The target, a phage gp6-like head-tail connector protein from Phascolarctobacterium: MDIRNVIERVRIKITDENAYRFTDDDILLIINDAVRLIRNVFIDEMPEIMCEPKVTGELSSGENAITLPFLPVRYIDVRCKGRRLHLSSRHGIKDTEVKGEPEQFVPTGIGSIEVYPIPNTACKYEILAIKAAEELEIESSLPFPDDFCDEVIEYTATRLSLIDEFDQSAETQLISTINSNVANKLQRYAPKAHVVEGYY

The starting design, an 83-residue minibinder: GRRRSPAARERAVMLFLFVAAYLKDQGYDVDPDDYDVDAEDFDLDDDGDLYVDGLPVALSSIRIDPEEAVEFFRAVAARRRRR

Backbone model:
């Protein structure tokens, strides 16, 4: 759904069709909060749907550092030669100079990792990671199916209704309700309950 | 083994249906109801690559190029019409 349509639906729900109380930018700010909340539920339940396009490349023998083209907040799947590497810390690496087939990776800075053991042959790598959230613009669309639009509208409308009230309990309850509803709706995409196996 | 896990296949179904629904809502000619996929339709190879009906799964996330994703869904539909 286009962000302009989401704003229109929010204005109807809060009775601000003439934009007397809130600008488009005021509403968009809270829509972005809703999108981040829903995104965090997806990351917790099924992080694959929020990953950036697979980062691929090749390390030469003796090279073990990879810099990603974005700032990751979470590494989902890191592979060398098709084999999954295990996340480790610097202190979890027994000997940083050993060469061999990589088995582990270590985040070493903003947007960088090192693999261990250091590759002793050319090593193709693949990385699935989730980048830091970016702000949606007025021209954007929601980054998920329309099934989740009601949660964006409800969160945004309720937050705007609370702007003139100091009710942190109502805000906490809103977040809990939205998290639960989004997690439940995501399960609609799970395989259905079993029926007799067959080709339909 | 673990690439043969039911959980991995179930997550593949969820990703397939989620991306199909998203593309449909964006106006692409893809409908999650047209595929009737289940976890048993997905296979993992020894390298951890995922296949559906023998086709490599082109879906890594909803961030994939929509035209590439639509081509993948069309290829799956074509395979299922021949079955």
């Amino acid at each position: 759904m286009d962000i302009r349509n989401v704003i229109e639906r929010v204005r109807i729900k809060i009775t601000d069709e003439n934009a007397y109380r809130f600008t488009d930018d005021d509403i968009l700010l809270i829509i972005n909060d809703a999108v981040r909340l829903i995104r965090n539920v997806f990351i917790d339940e099924m992080p694959e749907i929020m990953c950036e396009p697979k980062v691929t490349g090749e390390l030469s023998s003796g090279e073990n550092a990879i810099t990603l083209p974005f700032l990751p907040v979470r590494y989902i799947d890191v592979r060398c030669k098709g084999r999954r590497l295990h996340l480790s810390s610097r202190h979890g690496i027994k000997d940083t100079e050993v060469k061999g087939e990589p088995e582990q990776f270590v985040p070493t800075g903003i947007g960088s990792i090192e693999v261990y053991p250091i590759p002793n042959t050319a090593c193709k790598y693949e990385i699935l990671a989730i980048k830091a959230a970016e702000e949606l613009e007025i021209e954007s669309s929601l980054p998920f199916p329309d099934d989740f639009c009601d949660e964006v509208i409800e969160y945004t409308a309720t937050r705007l209704s609370l702007i003139d009230e100091f009710d942190q309990s109502a805000e906490t309850q809103l977040i809990s309700t939205i998290n639960s509803n989004v997690a439940n709706k995501l399960q609609r995409y799970a395989p259905k309950a079993h029926v007799v196996e067959g080709y339909y | 083994g673990r690439r043969r896990s039911p959980a991995a296949r179930e997550r593949a179904v969820m990703l397939f249906l989620f991306v199909a629904a998203y593309l449909k809502d964006q106006g692409y000619d893809v409908d999650p109801d047209d595929y009737d996929v289940d976890a048993e339709d997905f296979d993992l190879d020894d390298d951890g690559d995922l296949y559906v009906d023998g086709l490599p799964v082109a879906l890594s996330s909803i961030r994939i190029d929509p035209e590439e994703a639509v081509e993948f869904f069309r290829a799956v539909a074509a395979r299922r019409r021949r079955r």

The binder's first helix lies across a hydrophobic patch formed by target Phe42, Met46, Ile49, Pro145, Phe148, Leu186 and Tyr189, bordered by acidic Glu48, Glu52 and Asp146. A binder loop meets the target near Cys51. All structures and outcomes here are computed predictions, plausible but untested by experiment.

Binder Met14 nestles against target Met46, Leu186, Tyr189 and Ala190, and binder Leu17 also touches Tyr189. What do M14Q and L17A do together?

They are predicted to impair binding severely, leaving no reliable pose. A polar glutamine and a short alanine probably give up hydrophobic packing, though their effects cannot be separated.

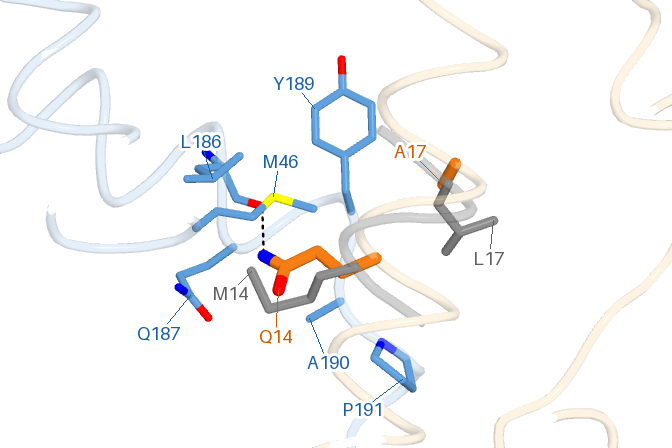
M14Q and L17A near target Met46, Leu186 and Tyr189, with old side chains gray, new ones orange and target residues blue. Dashes in these pictures mark polar contacts in a single prediction; the text goes by what most predictions agree on, which may be fewer bonds.

Binder Glu10 rests on target Pro191, while binder Gln26 grazes target Met1, Ser141 and Leu142. How does a mutant with E10R and Q26N fare?

Predicted affinity is about the same, so the parent sequence stays. Arg10 keeps the proline contact, reaches target Ala190 and hydrogen-bonds to target Gln187; Asn26 has no lasting contact. The new bond may merely replace bonds to water.

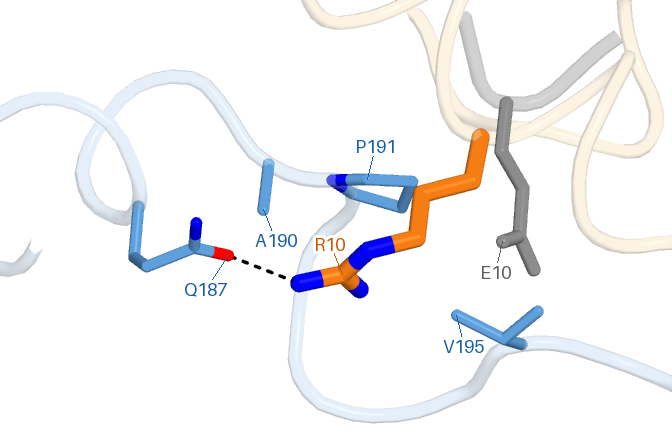
E10R beside target Gln187, Ala190 and Pro191.

Binder Ala21 sits against target Pro145 and Tyr189, and binder Tyr22 covers target Pro143, Phe144 and Pro145. What follows from A21L with Y22V?

Predicted affinity is far lower, and the binder cannot be placed with confidence. Leucine may crowd a tight spot, valine may cover too little of the target loop, or both.

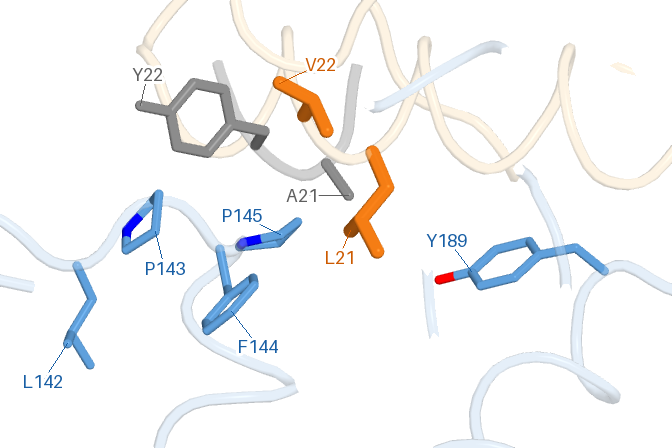
A21L and Y22V with target Pro143, Phe144, Pro145 and Tyr189.

Suppose E10R, at the contact with target Pro191, is paired with P56E, at a binder loop position with no steady partner. What happens?

Predicted binding is essentially unchanged, and neither substitution is kept. Arg10 again bonds to target Gln187, while Glu56 stays free. The pose shifts, with binder Leu15 trading target Ile49 for Met46 and binder Asp46 gaining a salt bridge to target Arg79, to no evident net benefit.

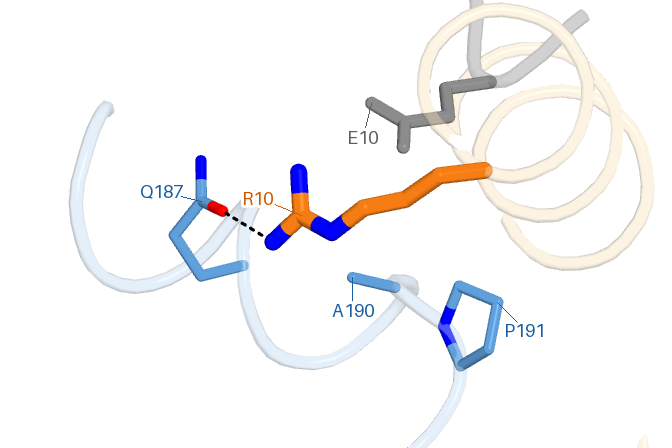
E10R with target Gln187, Ala190 and Pro191.

Binder Val13 touches target Pro191, and binder Leu15 leans on target Ile49. What is the effect of enlarging both, with V13I and L15F?

The pair is predicted to impair binding greatly, and no dependable pose emerges. Both side chains remain hydrophobic, so the likely problem is bulk or shape that keeps the helix from seating.

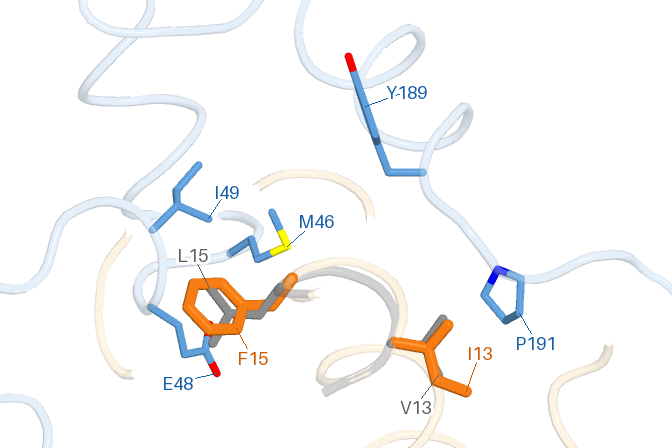
V13I and L15F near target Met46, Ile49 and Pro191.

Binder Asp25 touches target Asp146 and hydrogen-bonds to its backbone, bringing like charges together. Binder Ser60 only brushes target Glu48, Lys54 and Leu128. What do D25K and S60A bring?

Predicted affinity is much lower, with the binder's placement uncertain. Charge alone would favor lysine, so its length may be unsuitable here, although losing the serine hydroxyl could also matter.

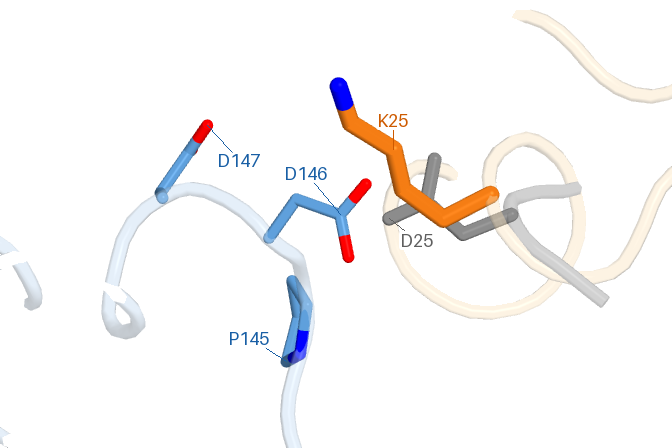
D25K beside target Pro145, Asp146 and Asp147.

With binder Glu10 still on target Pro191 and binder Asp25 beside target Asp146, how does E10R with D25S compare?

This mutant is predicted to improve binding and becomes the parent sequence. Arg10 bonds to target Gln187. Ser25 lies against target Pro145 and Asp146, preserving the backbone hydrogen bond without the charge repulsion. Since E10R makes little difference in its other pairings, serine is the likelier contributor, though it is not tested alone.

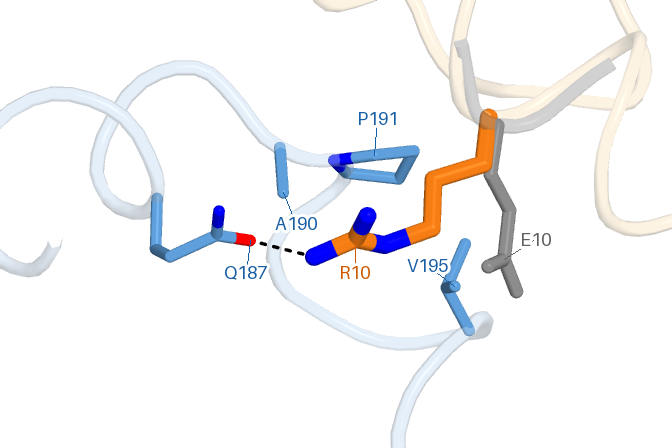
E10R near target Gln187, Pro191 and Val195.

Binder Arg10 now engages target Gln187 and Pro191, and binder Ala21 still meets target Pro145 and Tyr189. What comes of R10T and A21Y?

Predicted affinity falls sharply. Thr10 keeps the proline contact but loses the hydrogen bond, and Tyr21 has the same partners as alanine. Glu10 also lacks that bond at little apparent cost, so crowding at position 21 is a reasonable suspicion, consistent with the A21L mutant.

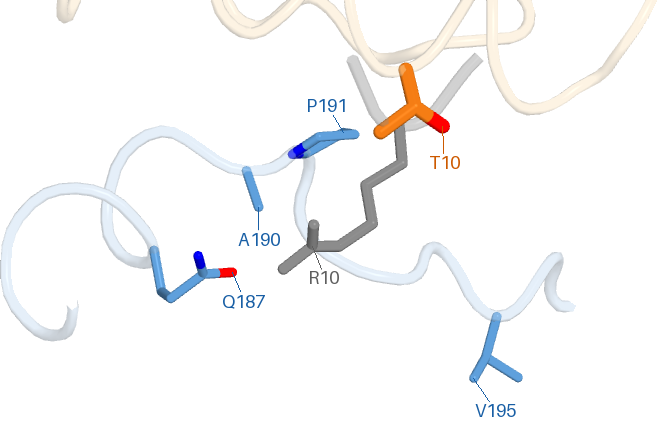
R10T beside target Gln187, Ala190 and Pro191.

Binder Ser25 touches target Pro145 and bonds to the Asp146 backbone, while binder Ala39 skims target Pro191 and Val195. What about S25R with A39P?

A large loss of affinity is predicted, with no trustworthy pose. Arginine, like lysine, may be too long for position 25, and proline may distort the binder loop.

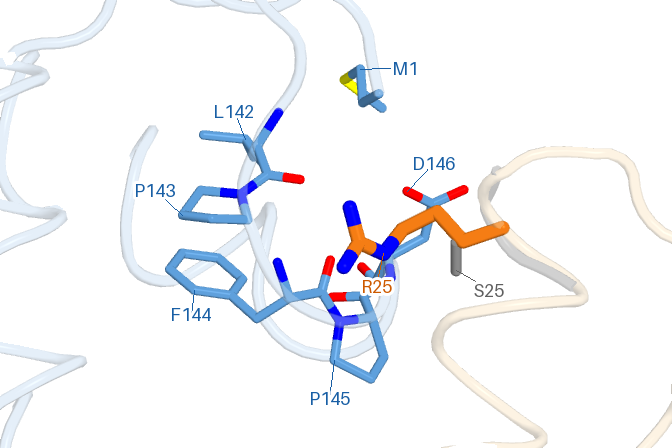
S25R, laid onto the parent's pose, near target Phe144, Pro145 and Asp146.

Binder Leu15 contacts target Ile49, and binder Phe18 is surrounded by target Phe42, Ile49, Met50, Pro145, Phe148, Leu186 and Tyr189. How does the interface respond to L15A and F18G?

These substitutions are predicted to impair binding heavily, and the complex has no well-defined arrangement. They probably empty the hydrophobic center of the interface, and glycine may also loosen the helix.

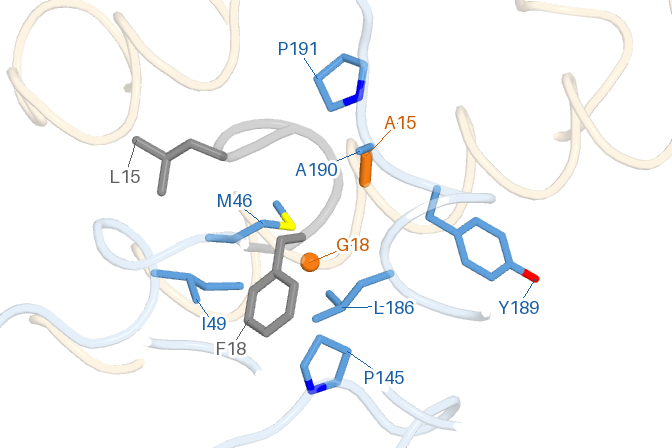
L15A and F18G with target Ile49, Pro145, Leu186 and Tyr189.

Binder Leu15 meets target Ile49, and binder Tyr22 spans target Pro143 to Pro145. Where do L15V and Y22D lead?

Predicted affinity is lower. Val15 touches target Met46 and Ile49, while Asp22 retains target Phe144 and Pro145 but loses Pro143. Binder Ser61 also loses its bond to the target Cys51 backbone. A carboxylate is probably a poor replacement for a ring against prolines, though valine may share the cost.

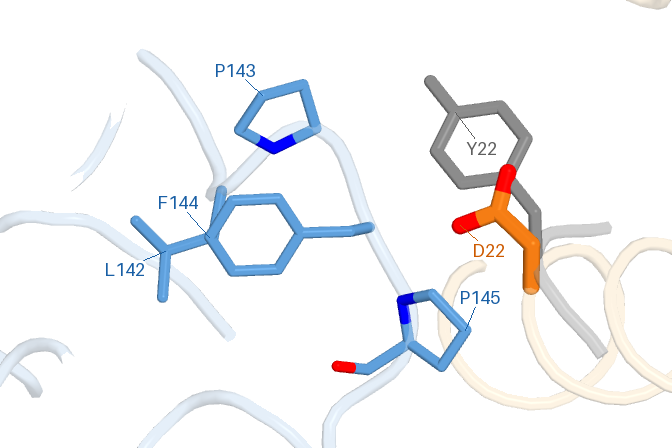
Y22D against target Pro143, Phe144 and Pro145.

In the binder's loops, Arg4 makes no stable target contact and Ile62 touches target Met50. What results from R4S and I62Y?

Predicted affinity is higher, and both substitutions join the parent sequence. Ser4 remains unengaged. Tyr62 rests on target Ile49 and hydrogen-bonds to its backbone, while binder Arg63 takes over from Ser61 in bonding to the target Cys51 backbone. A better-seated loop is the likely reason, although an indirect effect of R4S remains possible.

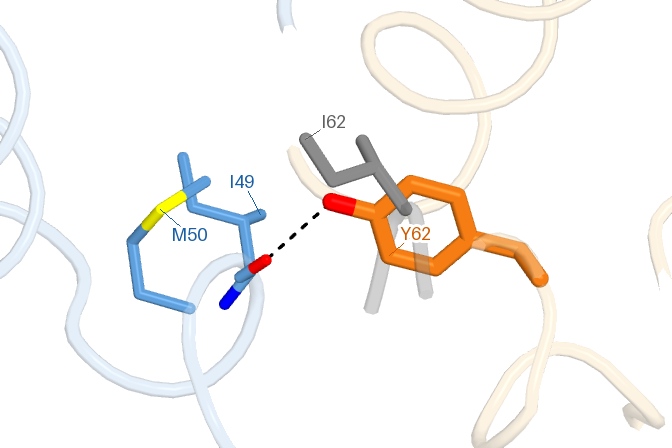
I62Y near target Ile49 and Met50, with the earlier binder laid onto the mutant's pose.

Binder Leu17 lies on target Tyr189, and binder Gly48, in a strand, has no regular partner. How do L17R and G48H affect binding?

They are predicted to impair it. Arg17 still touches target Tyr189 and adds backbone bonds to it and Ala190, while His48 reaches target Asp77. These contacts do not explain the loss; partly burying a charge or replacing a flexible glycine might.

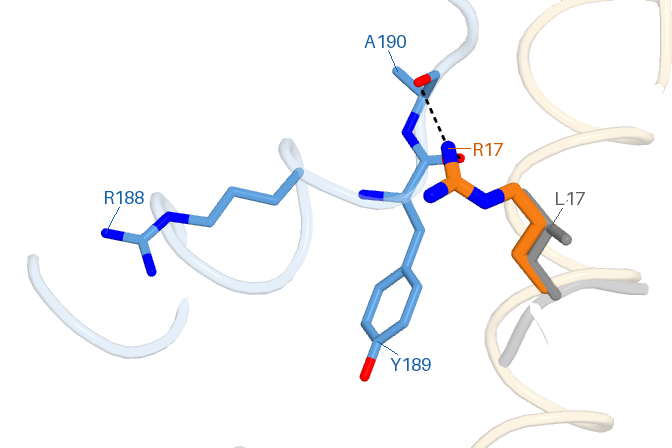
L17R beside target Arg188, Tyr189 and Ala190.

Binder Val13 sits on target Pro191, and binder Tyr62 holds target Ile49. What changes with V13E and Y62L?

Predicted affinity drops steeply. Glu13 still reaches the proline, but Leu62 has no persistent contact. The pose shifts, parting binder Arg10 from target Gln187 and binder Leu17 from target Tyr189. Either the lost loop anchor or a charge against proline could be responsible.

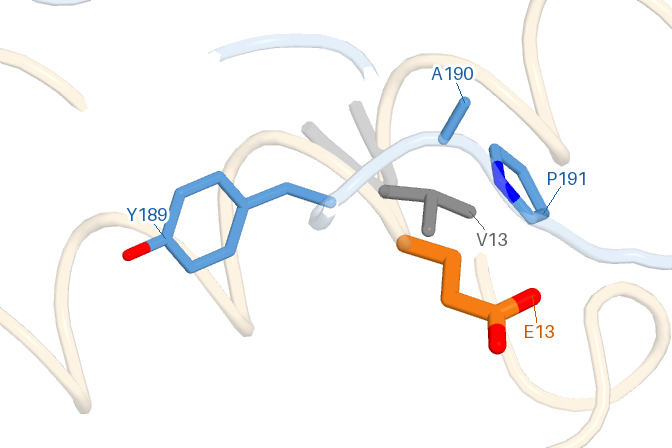
V13E with target Tyr189, Ala190 and Pro191.

Binder Asp38 lies just within reach of target Pro191. Binder Arg63 bonds to the backbone of target Met50 and Cys51 and forms a salt bridge with target Glu52. How do D38L and R63W fare?

The mutant is predicted to impair binding strongly. Leu38 finds target His194, but Trp63 holds none of arginine's contacts, and binder Tyr62 loses its hydrogen bond. Dismantling this polar network is the probable cause.

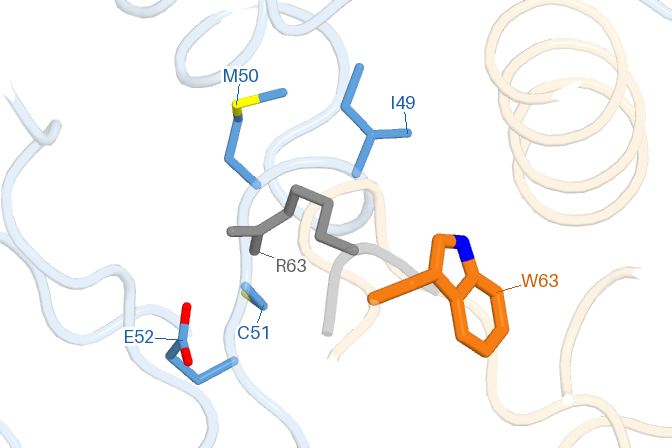
R63W near target Met50, Cys51 and Glu52.

Target Pro191 is contacted by binder Val13 and, faintly, by binder Ala39. What do V13I and A39E do there?

Predicted affinity is lower, so the parent sequence stands. Both new side chains touch the proline, and the contacts offer no clear explanation. Both mutants containing V13I lose ground, but neither isolates it.

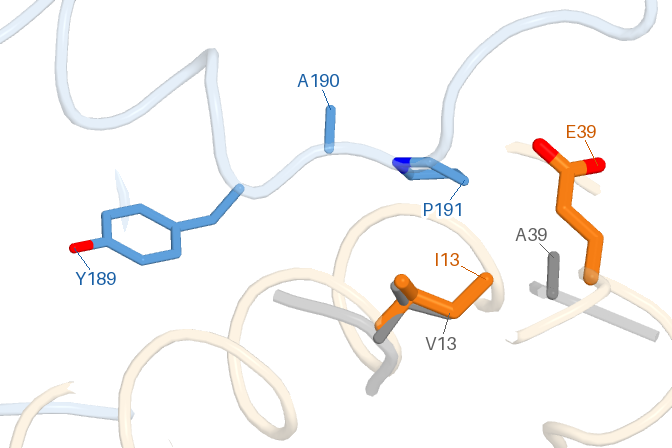
V13I and A39E around target Tyr189, Ala190 and Pro191.

The best design carries R4S, E10R, D25S and I62Y, with a confidently modelled interface and far higher predicted affinity than the start: GRRSSPAARRRAVMLFLFVAAYLKSQGYDVDPDDYDVDAEDFDLDDDGDLYVDGLPVALSSYRIDPEEAVEFFRAVAARRRRR

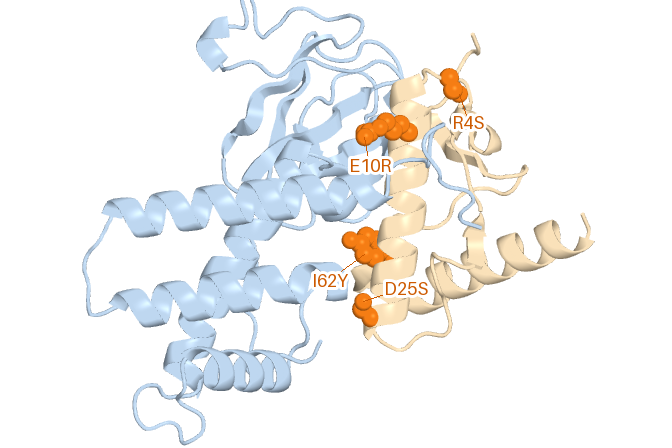
The final complex, with the target pale blue, the binder pale orange and the side chains changed by R4S, E10R, D25S and I62Y as orange spheres.

The predictions favor a binder helix with a close-fitting hydrophobic face: aromatic Phe18 at the center, Met14, Leu15 and Leu17 around it, a small Ala21, Tyr22 over target Pro143 to Pro145, and Val13 on target Pro191. At the rim, they favor a small, neutral hydrogen-bonding residue at binder position 25 and retain binder Arg11 opposite target Glu48, while arginine at binder position 10 is at least tolerated. In the binder loop, they favor Tyr62 and Arg63, which engage the target backbone from Ile49 to Cys51 and the charge of Glu52.

Because the substitutions come in pairs, what to avoid is an inference: shrinking or charging the binder's hydrophobic face, adding bulk at positions 13, 15 or 21, placing long basic side chains at 25, and trading the loop's hydrogen bonds for hydrophobic bulk.